The target was the methicillin resistance regulatory protein MecI from Planctomycetota.

Target sequence: MAVEQLSRREREIVDILYAKEEATAAEVRLAMSGDPSDATVRTLLRILGEKGLVKFKRQGRHYRYRPVQPKKRAAKQAFRHVLNVFFGGSVEAALASHLSDPKTQLDQDELNRLRELISEAERGETT

Starting minibinder sequence: SSKEAVSSFLNSLLKLQEAYEKLNNDVFFSKKPTQDDMLEGFMDGMKDPEFREGARKYIDKVEKQ

Co-folded model of the target and the binder:
Amino acid sequence: MAVEQLSRREREIVDILYAKEEATAAEVRLAMSGDPSDATVRTLLRILGEKGLVKFKRQGRHYRYRPVQPKKRAAKQAFRHVLNVFFGGSVEAALASHLSDPKTQLDQDELNRLRELISEAERGETT
Amino acid sequence: SSKEAVSSFLNSLLKLQEAYEKLNNDVFFSKKPTQDDMLEGFMDGMKDPEFREGARKYIDKVEKQ
Repeated sequence: MAVEQLSRREREIVDILYAKEEATAAEVRLAMSGDPSDATVRTLLRILGEKGLVKFKRQGRHYRYRPVQPKKRAAKQAFRHVLNVFFGGSVEAALASHLSDPKTQLDQDELNRLRELISEAERGETT
Repeated sequence: SSKEAVSSFLNSLLKLQEAYEKLNNDVFFSKKPTQDDMLEGFMDGMKDPEFREGARKYIDKVEKQ
């Protein structure tokens, strides 16, 4: 499937939807530059839908729009993502959760090696 | 090696990420994350003093039991 060329305004809407992940036409309009009319925004959203780049669903009186392909993240960001989603960004909480299963507890040798990792990182930071 | 000491922990988090992706359409990565990607993210975290302190607090808590 070939990706069609996007007009400047169409690309602006797609970028807004990637940043917001999901939005109404009103929310898209408010984020756009140049104060486009509501009718203009709705027409552009319909065109993007016909191009297969945007999808929508009705919720009550409003359509909510989202990009067909979600924003990609670098794979190494998966670690930080899990911490943020499940543990409030806290490595201490994540490690403690791992301890709740006796089969996954770190023994003294493993704790010492974790302490070594911390020390190595600190030496890389100072002179 | 010192990096192997956290491999079980990182594998557990990788499985959580995989489950999250199956339930949510809004999160994608440039490739499917691997345990090496999780290790890279962990080691990047170790560059942050606040992250290191969190890991140290875990060790201290465990050793005081």

All structures and binding effects described here were computed, not measured in a laboratory.

## Round 1: D26A+K31M+E40I

Binder Asp26 and Glu40 formed salt bridges with target Arg66 and Lys76, and binder Lys31 lay against target Ala75. Under D26A+K31M+E40I, interaction was predicted to be favoured, and this variant became the current lead. Both bridges disappeared, but Met31 met target Tyr18 and Ala74, while Ile40 rested on target Lys72, Ala75 and Lys76. Nonpolar packing probably outweighed the lost charge pairs, though no mutation was tested alone.

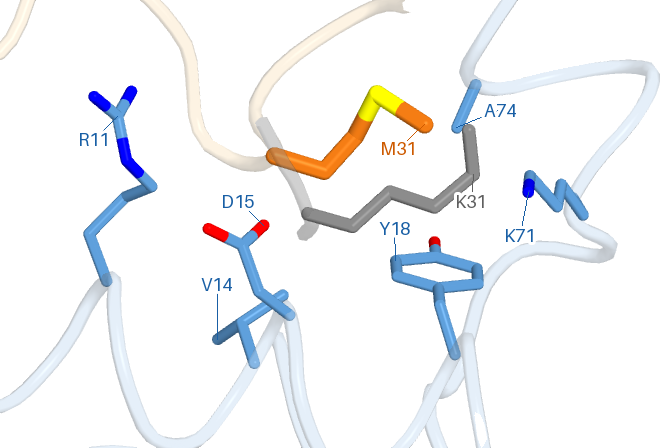
K31M, with the old side chain gray and overlaid on the new pose, the new one orange, and target residues including Tyr18 and Ala74 blue. Each close-up shows one of several predicted models, with close polar atoms joined by dashes; the discussion ignores those that don't recur across predictions.

## Round 2: F28D+F29V+I40R

Binder Phe28 and Phe29 covered target residues from Ala78 to Phe86, and Ile40 lay against two target lysines. Adding F28D+F29V+I40R made predicted binding far weaker. No reliable pose emerged, but charges at two packing positions were a plausible cause.

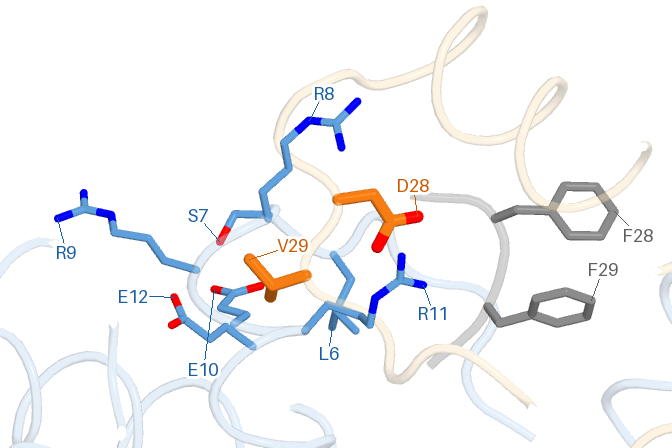
F29V and F28D, overlaid on the earlier pose, near target Leu6, Arg8 and Arg11.

## Round 3: G45W+K61H

Binder Gly45 grazed target Arg80, and Lys61 paired with target Glu92. Introduced into the binder, G45W+K61H gave a severely compromised computed affinity. The complex could not be modelled with confidence; tryptophan may have lacked room at the glycine site.

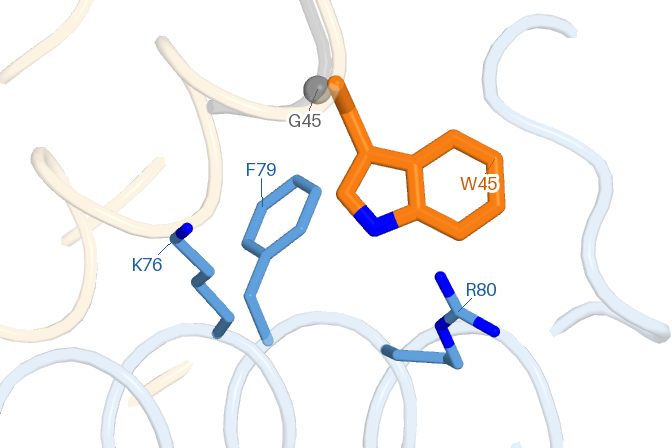
G45W near target Lys76, Phe79 and Arg80.

## Round 4: S1D+I59W

Binder Ser1 brushed target Arg113, and Ile59 sat on target Leu114 and Arg115. Following S1D+I59W, the binder was predicted to bind much more weakly. Asp1 stayed peripheral and Trp59 added target Leu111, but contacts with target Leu117 and Ile118 were lost elsewhere, suggesting that the large ring disturbed neighbouring packing.

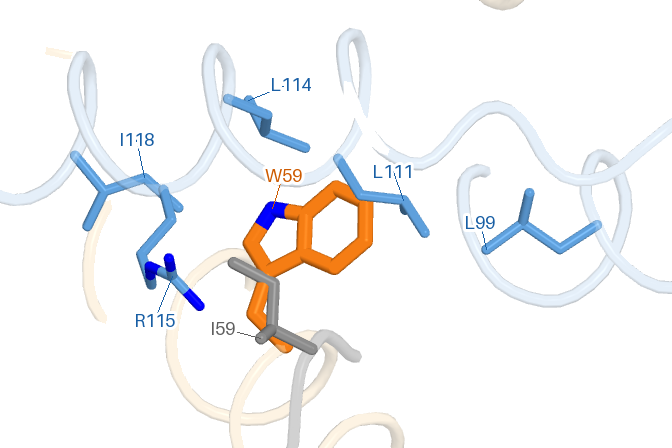
I59W among target Leu111, Leu114 and Arg115.

## Round 5: L23A+V27G+M31R

Binder Leu23 had no stable partner, Val27 touched target Leu6, Arg8 and Arg11, and Met31 touched target Tyr18 and Ala74. Under L23A+V27G+M31R, the modelled interaction was disfavoured. Ala23 reached target Phe86, but Gly27 lost the valine's contacts and Arg31 exchanged target Ala74 for Asp15. The loop probably lost useful nonpolar surface.

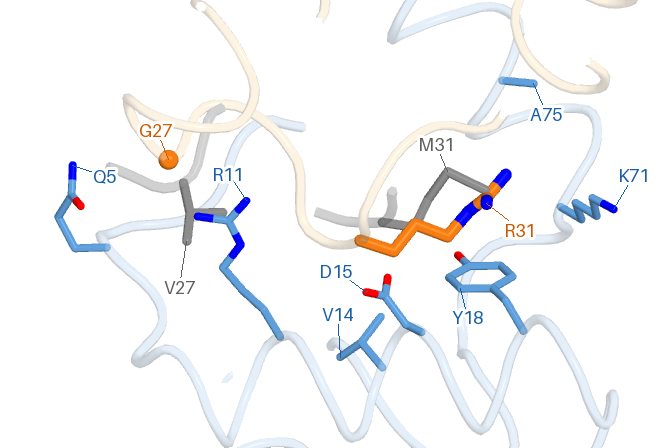
M31R and V27G near target Gln5, Asp15 and Tyr18.

## Round 6: F9M+R56S

Binder Phe9 lay against target Ala94, Leu95 and His98, while Arg56 touched target Ile118 and paired with Glu122. Adding F9M+R56S made computed binding far weaker. Met9 lost target Ala94, and Ser56 lost the salt bridge and most of its packing. Either change could have been responsible.

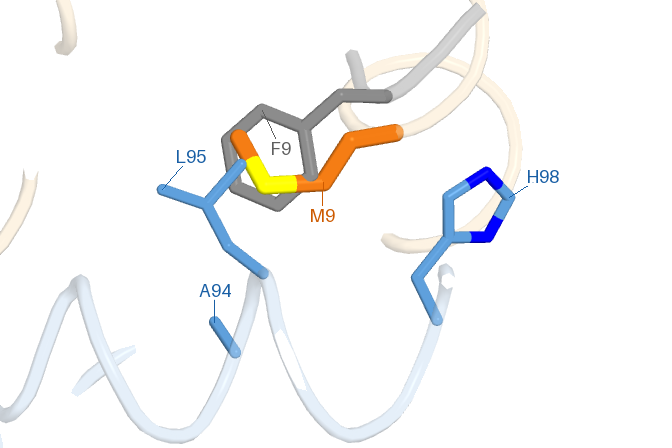
F9M beside target Ala94, Leu95 and His98.

## Round 7: F28H+S30Y+Y58I

Binder Phe28 covered target His81, Val82, Val85 and Phe86, Ser30 made only glancing contacts, and Tyr58 touched target Leu95, Ala96 and Leu99. With F28H+S30Y+Y58I, predicted affinity was roughly conserved, and the current lead stayed. His28 largely withdrew, Tyr30 gained target Tyr18 and Leu53, and Ile58 traded target Leu99 for Glu92. Gains and losses may have cancelled.

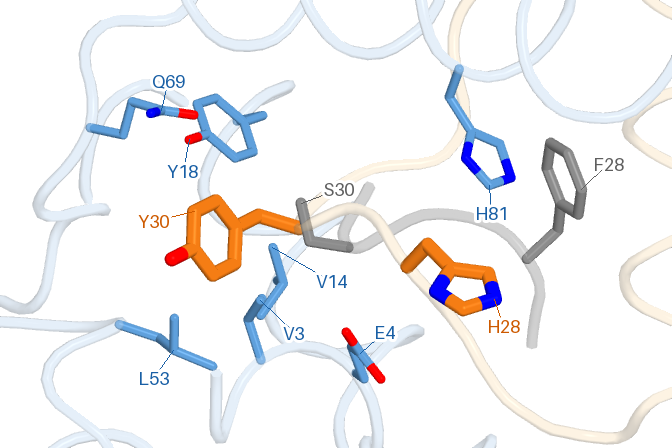
S30Y and F28H near target Tyr18, Leu53 and His81.

## Round 8: F29L+V62A

Binder Phe29 touched target Ala78, His81 and Val82, and Val62 met target Leu106. Following F29L+V62A, the binder was predicted to bind more strongly and became the current lead. Leu29 kept most of its packing and a backbone hydrogen bond to target Arg11, while Ala62 settled against target Leu99 and Leu111. Smaller nonpolar side chains perhaps allowed a closer fit.

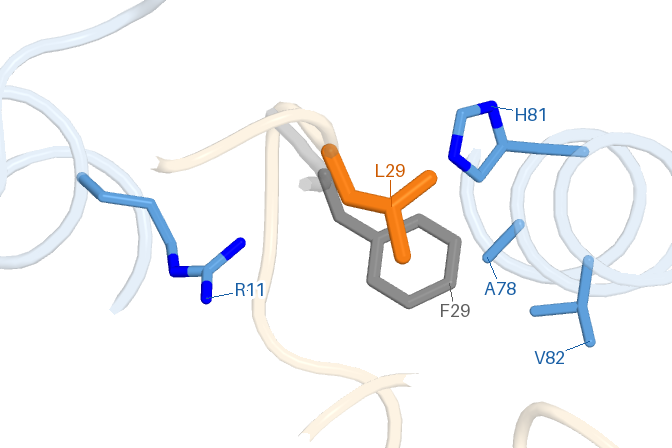
F29L near target Arg11, Ala78 and His81.

## Round 9: S12L+I59V

Binder Ser12 skimmed target His98, and Ile59 rested on target Leu114 and Arg115. Under S12L+I59V, interaction was predicted to be disfavoured. Leu12 packed against target His98 and Val59 kept both partners, so these contacts did not explain the result, although binder Glu4 lost a backbone hydrogen bond to target Arg113.

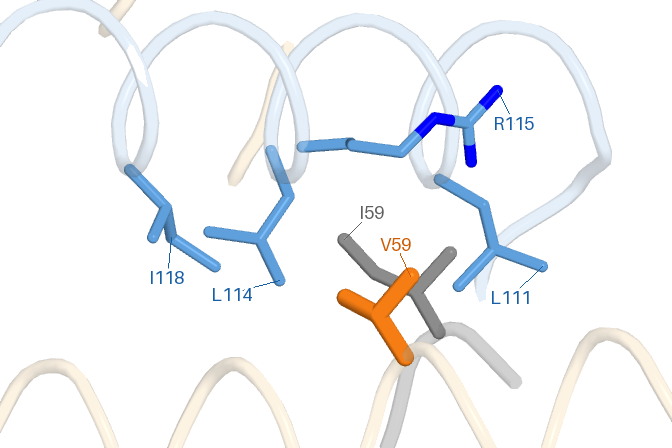
I59V beside target Leu114 and Arg115.

## Round 10: E4K+F28L+K61A

In the current lead, Glu4 paired with target Arg113, Phe28 now only grazed target His81, and Lys61 touched target Leu99. Adding E4K+F28L+K61A made predicted binding tighter, and all three were carried forward. Lys4 and Ala61 made little contact, whereas Leu28 engaged target His81, Val85 and Phe86. Refilling that patch may have helped, but its contribution was not isolated.

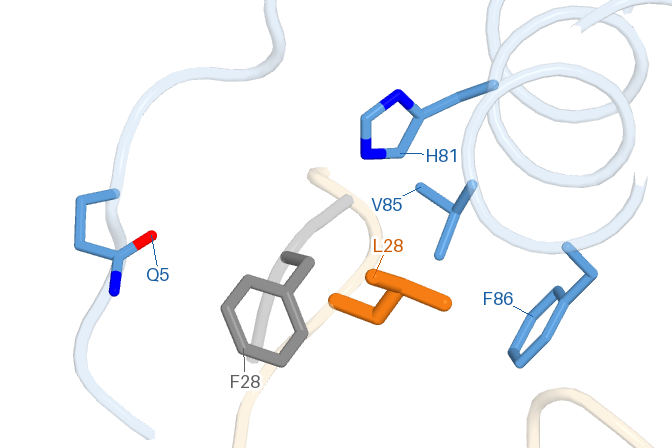
F28L beside target His81, Val85 and Phe86.

## Round 11: S1D+V27N

Binder Ser1 brushed target Arg113, and Val27 lay against target Leu6, Arg8 and Arg11. Introducing S1D+V27N compromised the computed affinity. Asp1 gained nothing, while Asn27 hydrogen-bonded to target Arg11 and the Leu6 backbone but packed less. Polar groups must shed water to bind, and the new bonds may not have repaid that cost.

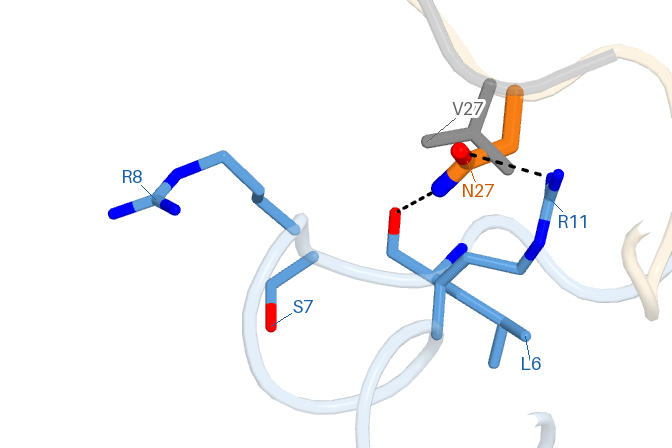
V27N near target Leu6, Arg8 and Arg11.

## Round 12: E21L+A26D+M31R

Binder Glu21 paired with target Arg11, Ala26 skimmed target Arg8, and Met31 touched target Tyr18, Lys71 and Ala74. Following E21L+A26D+M31R, the binder was expected to bind much more weakly. Leu21 lost the salt bridge, Asp26 found no firm partner, and Arg31 again turned to target Asp15 and Tyr18. Lost charge pairing and packing probably both mattered.

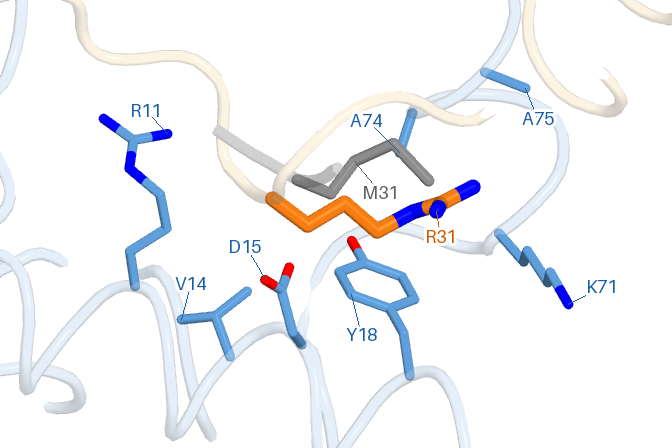
M31R near target Asp15, Tyr18 and Lys71.

## Round 13: S12Q+P33R+F42R

Binder Ser12 grazed target His98, Pro33 met target Ala78, and Phe42 spanned target Phe79 and Leu114. Under S12Q+P33R+F42R, the modelled interaction was strongly disfavoured. No dependable pose was found; the arginines were probably poorly suited to these nonpolar sites.

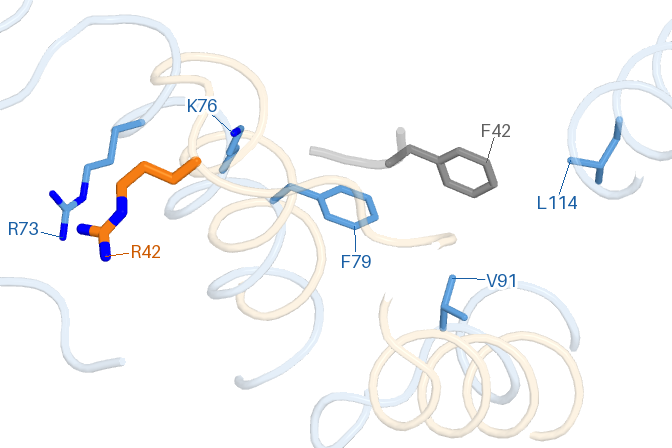
F42R, overlaid on the earlier pose, near target Phe79 and Leu114.

## Round 14: A26G+F51S

Binder Ala26 lightly touched target Arg8, and Phe51 sat against target Phe79 and Val91. Adding A26G+F51S made predicted binding weaker. Gly26 gained a hydrogen bond between its backbone and that of target Leu6, but Ser51 lost both hydrophobic partners, likely leaving a gap.

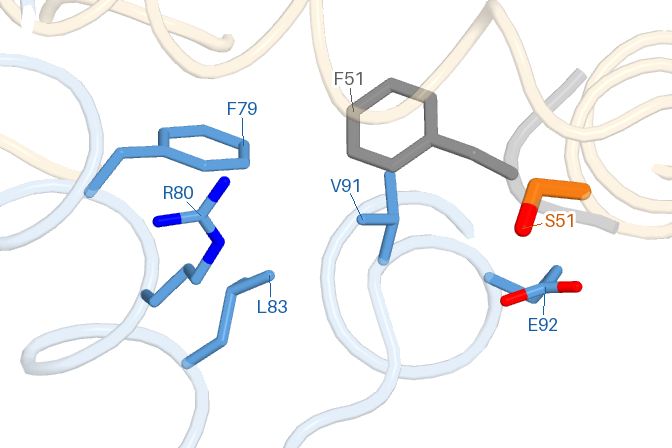
F51S near target Phe79, Val91 and Glu92.

## Round 15: E21D+V27M+R52M

Binder Glu21 and Arg52 formed salt bridges with target Arg11 and Glu125, and Val27 touched target Leu6, Arg8 and Arg11. With E21D+V27M+R52M, computed affinity was greatly compromised. Both bridges vanished, although Met52 kept the arginine's packing, and Met27 retained only target Arg11. Asp21 preserved the charge but apparently lacked the reach.

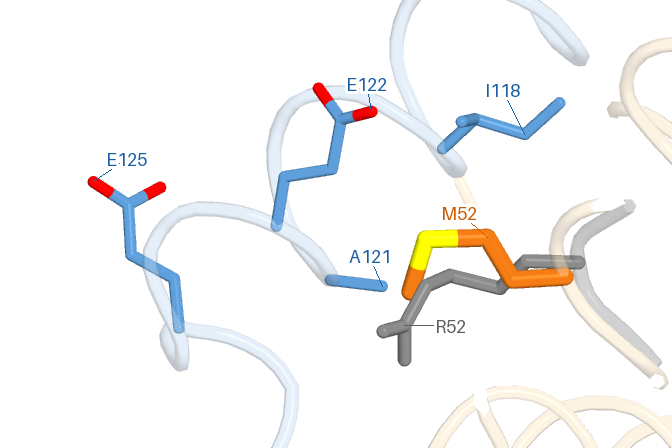
R52M beside target Ile118, Glu122 and Glu125.

## Round 16: N25D+I40W+F51R

Binder Asn25 hydrogen-bonded to target Arg8, Ile40 touched target Ala75 and Lys76, and Phe51 touched target Phe79 and Val91. Following N25D+I40W+F51R, the binder was predicted to bind far more weakly. Asp25 gained a salt bridge with target Arg8, but Trp40 met only target Lys72 and Arg51 lost target Phe79. Disrupted packing seemingly outweighed the new bridge.

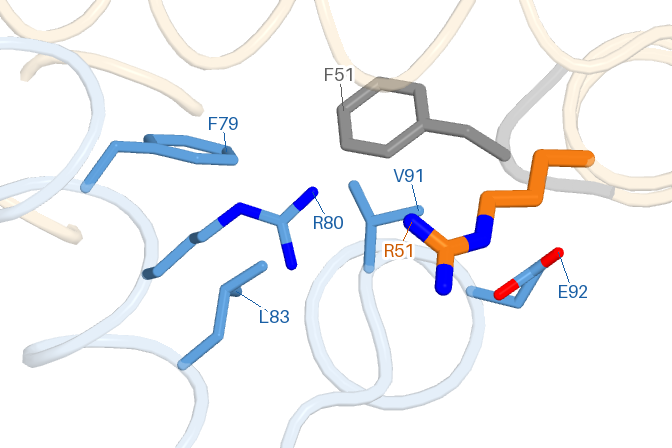
F51R near target Phe79, Val91 and Glu92.

## Round 17: S1W+S7M+L28T

Binder Ser1 and Ser7 hardly reached the target, whereas Leu28 covered target His81, Val85 and Phe86. Under S1W+S7M+L28T, interaction was predicted to be heavily disfavoured. Trp1 reached target Leu117, Met7 had no lasting partner, and Thr28 exchanged its packing for a hydrogen bond to target His81. Because His28 had been tolerated in round 7, contacts lost along the binder's first helix may also have mattered.

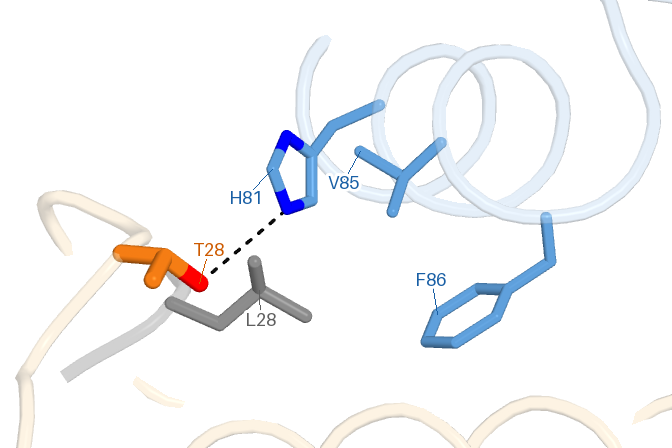
L28T beside target His81, Val85 and Phe86.

## Round 18: N25G+V27L

Binder Asn25 hydrogen-bonded to target Arg8, and Val27 rested on target Leu6, Arg8 and Arg11. Adding N25G+V27L made little difference to predicted binding, and the current lead was retained. Gly25 lost the hydrogen bond, but Leu27 kept all three partners and binder Glu21 gained a backbone hydrogen bond to target Arg8, possibly compensating.

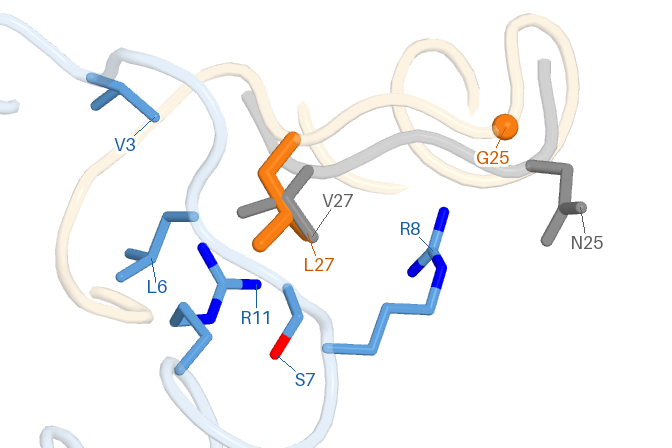
V27L and N25G near target Leu6, Arg8 and Arg11.

## What the predictions favoured

The best design came from round 10 and carried E4K+D26A+F28L+F29L+K31M+E40I+K61A+V62A. It was predicted to bind far better than the starting binder, with a confidently modelled interface.

Final sequence: SSKKAVSSFLNSLLKLQEAYEKLNNAVLLSMKPTQDDMLIGFMDGMKDPEFREGARKYIDAAEKQ

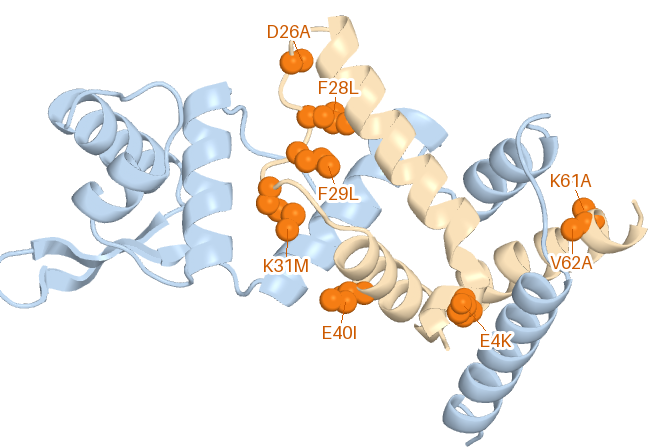
The final complex, with the target pale blue, the binder pale orange and the mutated side chains as orange spheres.

Mutations always came in groups, so preferences at single positions remain inferences. In the binder's loop and the adjoining helix, the predictions favoured medium-sized nonpolar side chains: valine or leucine at 27, leucines at 28 and 29 around target His81, methionine at 31 against target Tyr18, and isoleucine at 40 against target Ala75 and Lys76.

They also favoured keeping binder Phe9, Phe42, Phe51 and Ile59 on the hydrophobic surface formed by target Phe79, Val91, Leu95 and Leu114. Around this packing, the long charged side chains of binder Glu21, Arg52 and Arg56 paired with target Arg11, Glu125 and Glu122, respectively.

The predictions argued against polar or charged replacements at most of the nonpolar sites tested, against tryptophan at binder positions 40, 45 or 59, and against giving up packing for a new hydrogen bond or salt bridge.